One arginine stands out on this surface of the DUF4919 domain-containing protein from *Bacteroides*: a positive charge on a helix, with tyrosine, methionine and threonine side chains nearby. A binder here has to satisfy that charge while covering its greasier neighbors.

Target sequence: MIYYKYSFTPNYQGSMYDMSQEYQNFMKLINEKKYEETNNAGTELLKKNPVFLQTLYEMGALVYMQSKDQEKMRSYTKRYAALITTITASGDGKTEDTAFKVIYFNDEYQVLNKLFLMENMKQQSLTDNKCDLIEFDKCKYYEGTQMYFDISRSLDFMHELLK

The binder was a 71-residue minibinder, and this was its first version, the first template.

Starting binder sequence: MKKKLSKEAKELLEIIKEIYDSGLYTDEDYAELIQLEALLIKVHPKGNEEMRKIVYERAKDFIKEIEEKAK

Folding the sequences together gives this model.
């Protein structure tokens, strides 16, 4: 509930968050392996967007690579797991009515790639009911070859922003 | 732990703890084990039954993979 409700707070920046200069700089620092600078940038990102899954994932990995500090890694990983579980409790992904609810487009891929270990996406399309339909080669951990994500909060935010 | 865990979840967490204590894993294995441990704890009490089964199967498969590499 905390995850979805965040999209109604004044600090929610919508699904275009990962196009921000701050997020792009964070990802650049990760690629350059500048761990202390990345840790500082990620900490600031999480103050503004505490529920963005990829930032939490990367911060957990960064802390482990930088310091082997298991307690810090566990702290980020616990937050990540709590949010993944919130998303998976919101549906089963099998129909538009039971779609997994996400507030960032990027979080669709966190669910698919990190929980279900999807390897081969075939197609992504937007439905008439504000869902992303993602089609993929069958994988071991999901019954089916397609999954629905409800992205209505991201779409509604974008429509309001562009008016 | 304040949440009630299933017997299966408790057994899987004990095996993961034994793997940690053994030191027989790579850095990538450790990162995955920490993620699976957190999911086992978090998804069980109130999660979707289907998702719970997926997490258990993921954990069982990964534990088996680590044990096979240790041979």
């Amino acid at each position: 509930m905390i995850y979805y409700k965040y999209s109604f707070t004044p600090n929610y920046q919508g699904s275009m968050y990962d196009m921000s200069q701050e997020y792009q700089n964070f990802m650049k620092l990760i690629n350059e392996k500048k761990y202390e600078e990345t840790n500082n940038a990620g900490t600031e990102l999480l103050k503004k967007n505490p529920v963005f899954l990829q930032t939490l994932y990367e911060m957990g990995a960064l802390v482990y690579m930088q310091s082997k500090d298991q307690e810090k890694m566990r702290s980020y990983t616990k937050r990540y797991a709590a949010l993944i579980t919130t998303i998976t409790a919101s549906g089963d992904g099998k129909t538009e009515d039971t779609a997994f609810k996400v507030i960032y487009f990027n979080d669709e891929y966190q669910v698919l790639n990190k929980l279900f270990l999807m390897e081969n996406m075939k197609q992504q399309s937007l439905t008439d009911n504000k869902c992303d339909l993602i089609e993929f080669d069958k994988c071991k951990y999901y019954e089916g070859t397609q999954m629905y994500f409800d992205i209505s909060r991201s779409l509604d935010f974008m429509h309001e922003l562009l008016k | 732990m304040k949440k009630k865990l299933s017997k299966e979840a408790k057994e899987l967490l004990e095996i993961i703890k034994e793997i940690y204590d053994s030191g027989l894993y790579t850095d990538e294995d450790y990162a995955e084990l920490i993620q699976l441990e957190a999911l086992l704890i978090k998804v069980h009490p109130k999660g979707n039954e289907e998702m719970r089964k997926i997490v258990y199967e993921r954990a069982k498969d990964f534990i088996k993979e680590i044990e096979e590499k240790a041979k």

The arginine is the target's Arg74. In the starting model, Glu37 on the binder's helix 2 formed a salt bridge with it, while Tyr30, Ile34, Ala38, Leu39 and Lys42 lined the same target helices. The binder's helix 3 covered a second region, where Ile54 met the target's Phe116, and Arg58 and Asp61 reached Tyr141. Both the structures and the binding outcomes described here were calculated; none was measured in a laboratory. Each candidate carried one or more mutations and was compared with the template, the best design so far.

## Candidate 1: E37Q/R58H/D61L

The three mutations E37Q, R58H and D61L together were predicted to destabilize the complex severely, so the template stayed unchanged. In the template, binder Glu37 formed a salt bridge with target Arg74. On helix 3, the side chain of Arg58 hydrogen-bonded to the backbone of the target's Lys114 and Leu115, and Asp61 paired with Lys140 and hydrogen-bonded to Tyr141. The candidate had no reliable modelled arrangement, so its new contacts can't be read. Removing two acidic side chains that faced basic target residues probably hurt, but the three effects can't be separated.

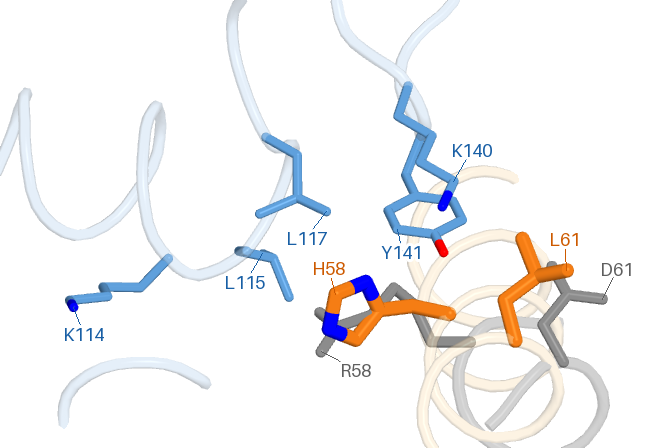
Close-up of R58H and D61L, with the old side chains in gray, the new ones in orange and target residues Lys114, Leu115, Leu117, Lys140 and Tyr141 in blue. Dashes in these pictures mark polar contacts in a single prediction; a bond that most other predictions lack is treated as absent in the text.

## Candidate 2: I34V

I34V, a single mutation on helix 2, was expected to give a far stronger binder, and it became the new template. Ile34 had packed against the target's Arg74 and Thr77, and Val34 kept both contacts. Elsewhere, binder Tyr20 began to pack against Arg74. Valine is slightly smaller than isoleucine, which may suit this spot, but the contacts alone don't account for so large a gain.

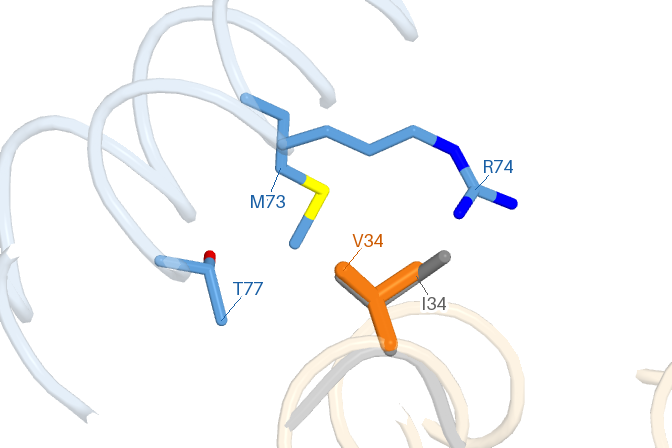
Close-up of I34V beside target residues Met73, Arg74 and Thr77.

## Candidate 3: I54V

The same kind of trim on helix 3, I54V, was predicted to be neutral, and it was not carried forward. Ile54 packed on the target's Phe116 and Tyr141; Val54 kept Phe116 and exchanged Tyr141 for Leu115. Both side chains are hydrophobic, which probably explains why the swap was tolerated.

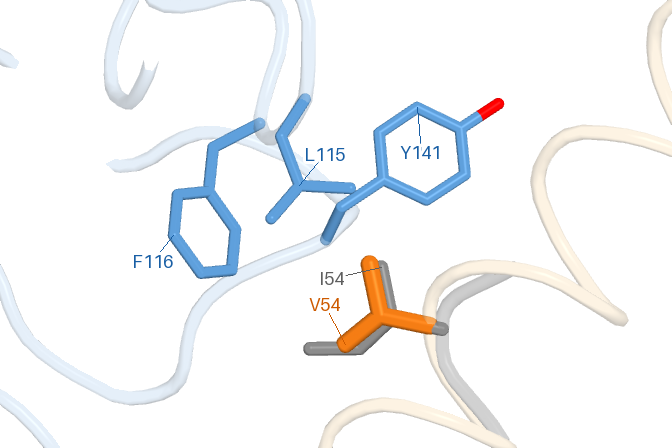
Close-up of I54V with target residues Leu115, Phe116 and Tyr141.

## Candidate 4: Y30R/Q35N/G47S

Y30R and Q35N on helix 2, joined by G47S in the following loop, were predicted to be highly damaging as a set. The template was kept. Tyr30 had packed on the target's Tyr64, Gln70 and Met73 and hydrogen-bonded to Arg74. Gln35 made only marginal contacts, as did Gly47 near Ala89. No dependable arrangement was predicted for the candidate. One plausible problem is that Arg30 placed a positive charge near the target's own Arg74 and gave up an aromatic ring, though the other two mutations may have contributed.

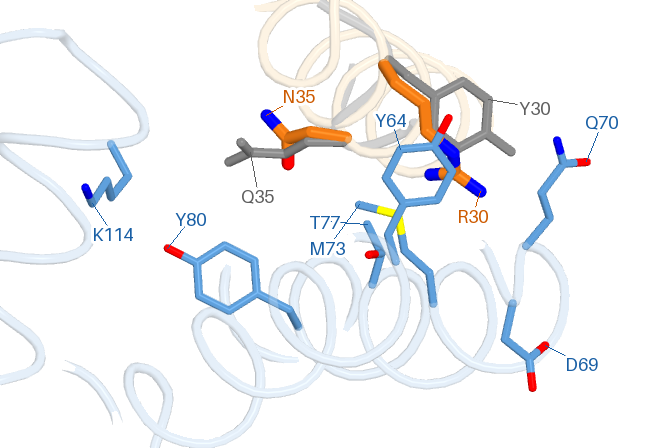
Close-up of Y30R and Q35N, laid onto the earlier design's pose, with target residues including Tyr64, Gln70, Met73 and Tyr80.

## Candidate 5: E50Y/R58H

With E50Y and R58H, both on helix 3, the candidate was expected to be a far weaker binder, and it was dropped. Glu50 had no lasting target contact in this template, and Tyr50 only grazed the target's Tyr141 and Tyr142. His58 still packed on Leu117 and Tyr141, but the hydrogen bonds that Arg58 had made to the backbone of Lys114 and Leu115 were gone. Their loss is a likely contributor. Binder Tyr20 also lost its packing on Arg74, and Met51 its packing on Phe116.

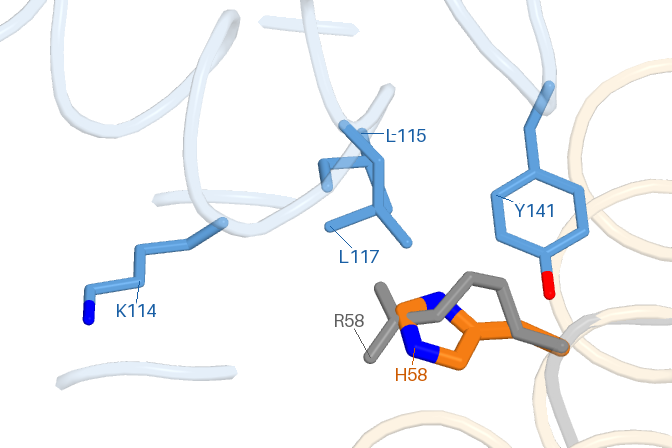
Close-up of R58H with target residues Lys114, Leu115, Leu117 and Tyr141.

## Candidate 6: N48L

N48L, alone in the loop between helices 2 and 3, was predicted to destabilize the complex strongly; the template held. Asn48 had hydrogen-bonded to the target's Thr88 and packed on Ala89. Leu48 kept only the Ala89 contact, since its side chain cannot hydrogen-bond. The whole binder also shifted in the model: Arg58 lost its packing on Leu117, Met51 its packing on Phe116, and Asp61 its salt bridge with Lys140. Losing the polar contact may have started this, but the model doesn't show cause and effect.

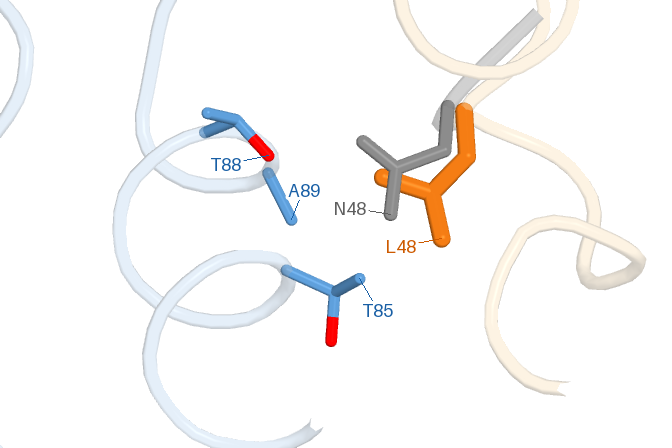
Close-up of N48L with target residues Thr85, Thr88 and Ala89.

## Candidate 7: K42S/H44E

K42S and H44E, both on helix 2, were together predicted to be advantageous, and the pair entered the template. Lys42 had packed on the target's Ala81, Ala82 and Thr85. The shorter Ser42 packed on Thr85 alone but added a hydrogen bond to it. Neither His44 nor Glu44 held a steady target contact, while binder Asp27 gained a hydrogen bond to Tyr64. A small polar side chain seems a reasonable partner for a threonine, though the gain can't be assigned to either mutation.

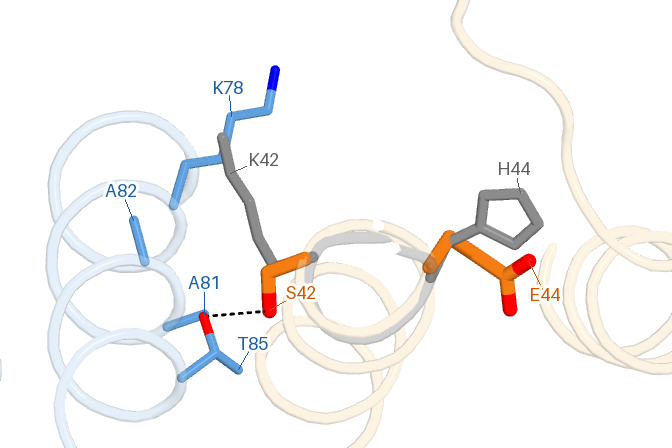
Close-up of K42S and H44E with target residues Lys78, Ala81, Ala82 and Thr85.

## Candidate 8: D27S/V34E/K46E

This set, D27S, V34E and K46E, all on helix 2, was expected to bind more weakly, so the template remained. Glu34 formed a salt bridge with the target's Arg74 but lost Val34's packing on Thr77. Ser27 still packed on Tyr64, without Asp27's hydrogen bond to that residue or its salt bridge with Lys68. Glu46 made only slight contacts near Thr85, Thr86 and Ala89. The new charge pair evidently didn't offset the set's costs, one of which was probably the lost pairing with Lys68.

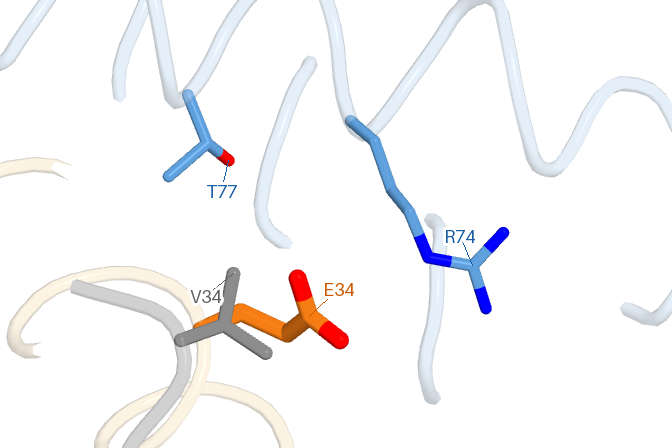
Close-up of V34E with target residues Arg74 and Thr77.

## Candidate 9: V34I/Q35N/A38S

V34I, Q35N and A38S, again all on helix 2, were jointly predicted to be deleterious and were not adopted. All three positions kept their contacts: Ile34 on the target's Arg74 and Thr77, Ser38 on Thr77, and Asn35 lightly near Thr77, Tyr80 and Lys114. The one listed loss was binder Tyr20's packing on Arg74. Restoring isoleucine at 34 undid a mutation that had helped alone, which may be part of the answer, but the contacts don't settle it.

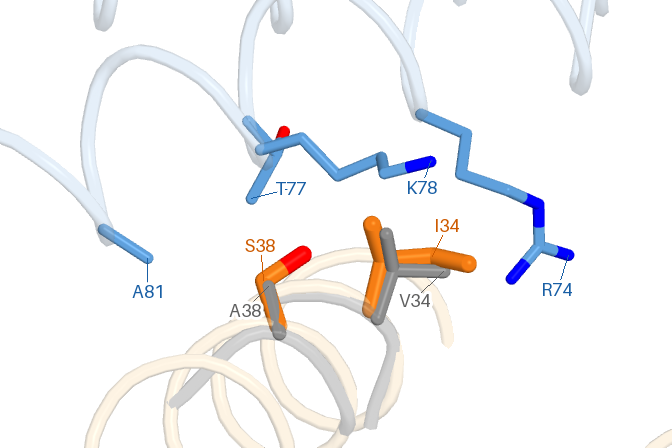
Close-up of V34I and A38S with target residues Arg74, Thr77, Lys78 and Ala81.

## Candidate 10: E37M/E57D

E37M on helix 2 and E57D on helix 3 were predicted to be strongly destabilizing together, and the template was left as it was. Glu37's salt bridge with the target's Arg74 vanished, and Met37 found no steady contact to replace it. Asp57 went on packing against Tyr141, as Glu57 had. The lost charge pair is the likelier cause, since methionine can't neutralize an arginine, but E57D wasn't tested separately.

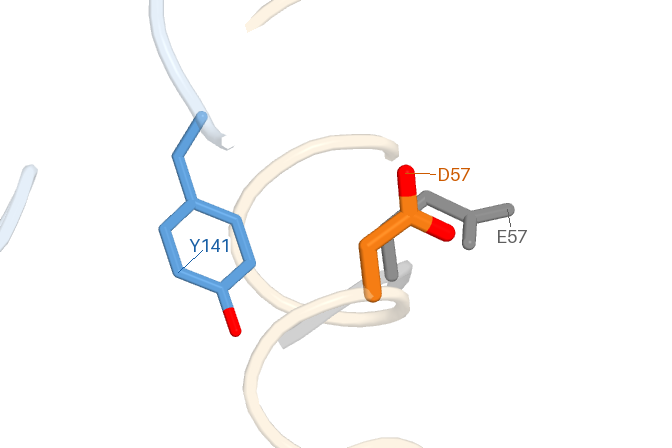
Close-up of E57D with target residue Tyr141.

## Candidate 11: I54F

I54F, a single mutation on helix 3, was expected to yield a far weaker binder, so Ile54 stayed. Phe54 actually touched more of the target, packing on Tyr141 and Tyr142 as well as Phe116. Meanwhile, binder Leu39 gave up Ile84 for Leu115. The added bulk may have been too much for this site. More contacts did not mean better predicted binding.

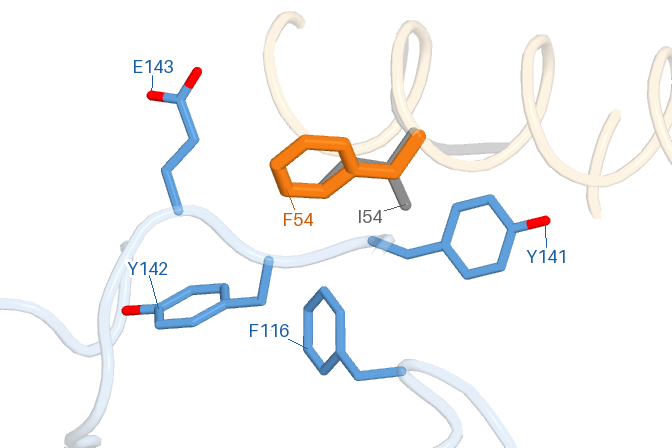
Close-up of I54F with target residues Phe116, Tyr141, Tyr142 and Glu143.

## Candidate 12: N48H/D61E

N48H in the loop and D61E on helix 3 were predicted to be unfavorable in combination, and neither was kept. Glu61 preserved everything Asp61 had done: the salt bridge with the target's Lys140, and the hydrogen bond and packing with Tyr141. His48 packed on Thr85, where Asn48 had only brushed Thr85, Thr88 and Ala89. Binder Arg58 lost Leu117, and Leu39 lost Ile84. The contacts at the two mutated positions don't explain the decline.

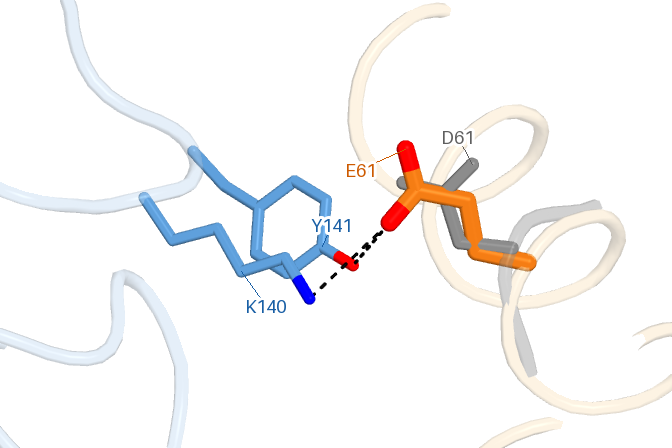
Close-up of D61E with target residues Lys140 and Tyr141.

## Candidate 13: Q35I/V43N

Q35I and V43N, both on helix 2, were predicted to be neutral overall, and the template did not change. Ile35 packed on the target's Tyr57 and Thr77, where Gln35 had made only faint contacts. Asn43 replaced Val43's packing on Thr85 with a hydrogen bond. Against this, the model lost the salt bridge between binder Asp61 and target Lys140, along with Arg58's packing on Leu117. Gains and losses may have roughly cancelled.

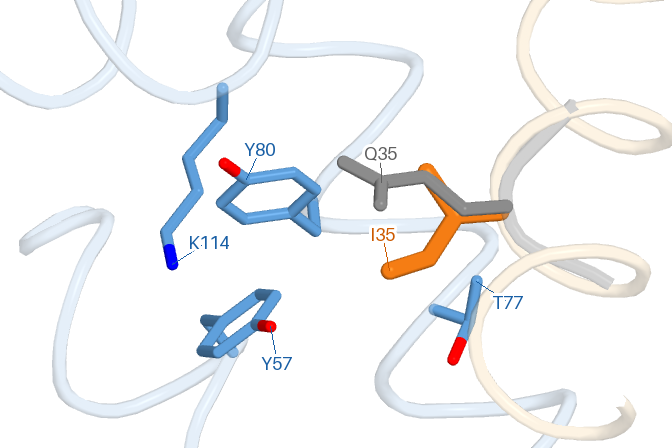
Close-up of Q35I with target residues Tyr57, Thr77, Tyr80 and Lys114.

## Candidate 14: A38L/I54V/V55L

A38L on helix 2, with I54V and V55L on helix 3, made no appreciable difference to predicted binding, so the set was passed over. Leu38 added packing on the target's Lys78 to the Thr77 contact Ala38 already had. Val54 packed on Phe116 and Tyr141, and Leu55 barely met Leu115, much like Val55. Binder Tyr30 lost its hydrogen bond to Arg74, and Asp27 its bond to Tyr64. Those polar losses may have balanced the extra hydrophobic contact.

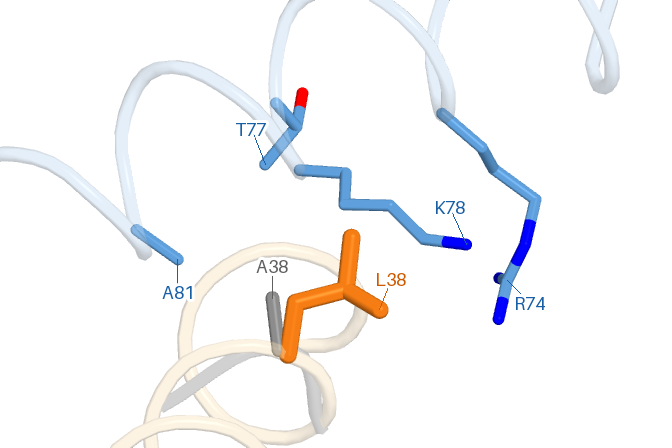
Close-up of A38L with target residues Arg74, Thr77, Lys78 and Ala81.

## Candidate 15: A31I/Q35N/I54V

A31I and Q35N on helix 2, plus I54V on helix 3, were together predicted to stabilize the complex, and all three were carried into the template. Ala31 had only brushed the target's Met73; Ile31 packed on Ala61, Tyr64, Met65 and Met73. Asn35 remained a marginal contact, and Val54 packed on Leu115 and Phe116. The larger hydrophobic side chain at 31 is a plausible source of the gain, particularly as I54V alone had been neutral in an earlier template, but A31I was never isolated.

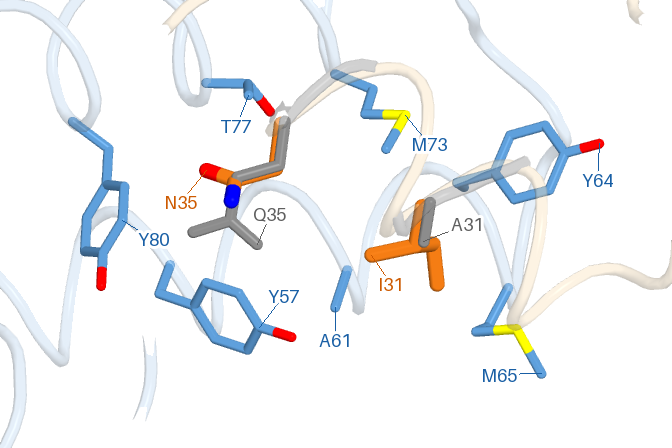
Close-up of A31I and Q35N with target residues including Ala61, Tyr64, Met65, Met73 and Tyr80.

## Candidate 16: Y30K/N48L

Y30K on helix 2 and N48L in the loop were expected to make a weaker binder, and the template stood. Lys30 kept Tyr30's packing on the target's Tyr64 but lost Gln70 and Met73, as well as the hydrogen bonds to Gln70 and Arg74. Leu48 gained packing on Thr85 and Ala89. As with arginine earlier, lysine brought a positive charge toward Arg74 in place of an aromatic ring, a likely handicap, though N48L may share the blame.

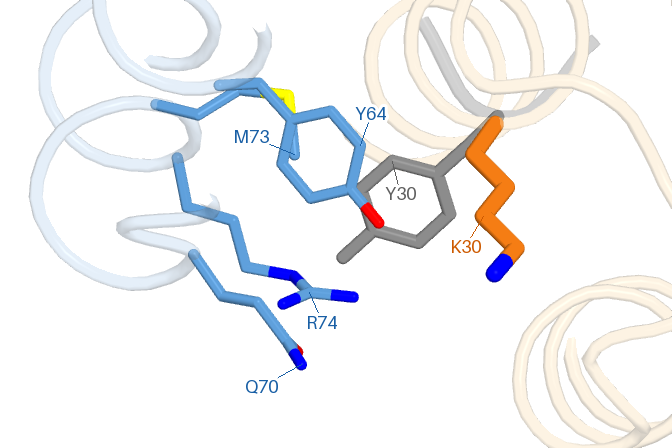
Close-up of Y30K with target residues Tyr64, Gln70, Met73 and Arg74.

## Candidate 17: E28L/V54S/R58F

E28L on helix 2, with V54S and R58F on helix 3, was predicted to be damaging as a group, and the template was retained. Phe58 still packed on the target's Leu117 and Tyr141, but Arg58's hydrogen bonds to the backbone of Lys114 and Leu115 disappeared. Ser54 gave up Leu115 and Phe116 for packing on Tyr141 and a hydrogen bond to its backbone. Leu28 had no steady contact. Losing both Arg58's polar contacts and Val54's hydrophobic ones probably mattered, in proportions that can't be told.

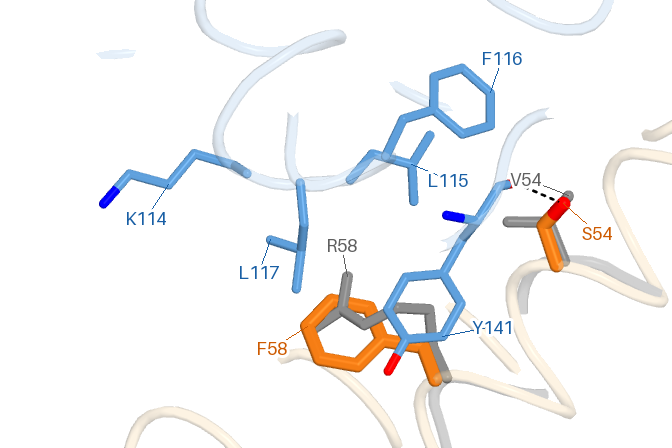
Close-up of R58F and V54S with target residues Lys114, Leu115, Phe116, Leu117 and Tyr141.

## The best design

The template after Candidate 15 was the overall best. It carried A31I, I34V, Q35N, K42S, H44E and I54V, and was predicted to bind far more strongly than the starting design.

Final binder sequence: MKKKLSKEAKELLEIIKEIYDSGLYTDEDYIELVNLEALLISVEPKGNEEMRKVVYERAKDFIKEIEEKAK

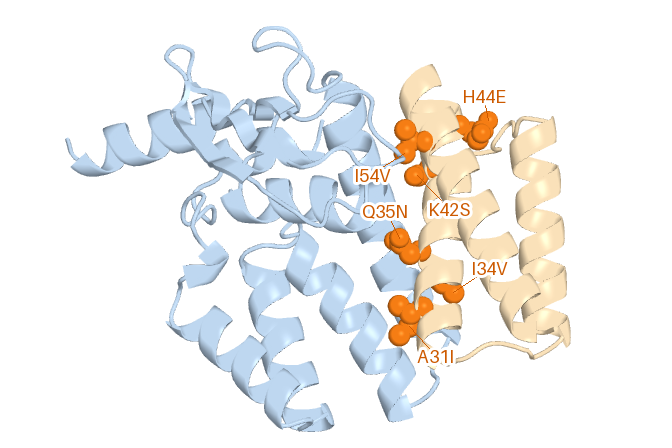
The whole final complex, with the target in pale blue, the binder in pale orange and the side chains that differ from the start as orange spheres.

## What this target wants from a binder

On helix 2, the predictions favor an acid at position 37 to pair with the target's Arg74; both sets that removed it fared far worse. They favor tyrosine at 30, since the sets with arginine or lysine there both lost ground. Valine at 34 has the clearest support, having helped on its own, while sets with isoleucine or glutamate there did worse. A larger hydrophobic residue at 31, facing Tyr64, Met65 and Met73, and a serine at 42, near Thr85, both look promising, but each arrived with other mutations. Asp27 is probably worth keeping for Lys68. Position 35 seems permissive: asparagine appeared in both better and worse sets.

On helix 3, the predictions favor a medium-sized hydrophobic residue at 54 against Phe116. Valine and isoleucine were interchangeable when tested directly, phenylalanine was strongly unfavorable, and serine appeared in a worse set. Arginine at 58 looks valuable for reaching the backbone of Lys114 and Leu115, as every set that replaced it did worse. Aspartate at 61 suits Lys140 and Tyr141, though its replacements were never tested alone. In the loop, asparagine at 48 is the safer choice: leucine was harmful by itself.

The things to avoid, then, are added positive charge near Arg74, loss of the acids that face basic residues, and extra bulk at 54. Contact counting is a poor guide here, because some candidates gained or kept contacts and were still predicted to bind less well.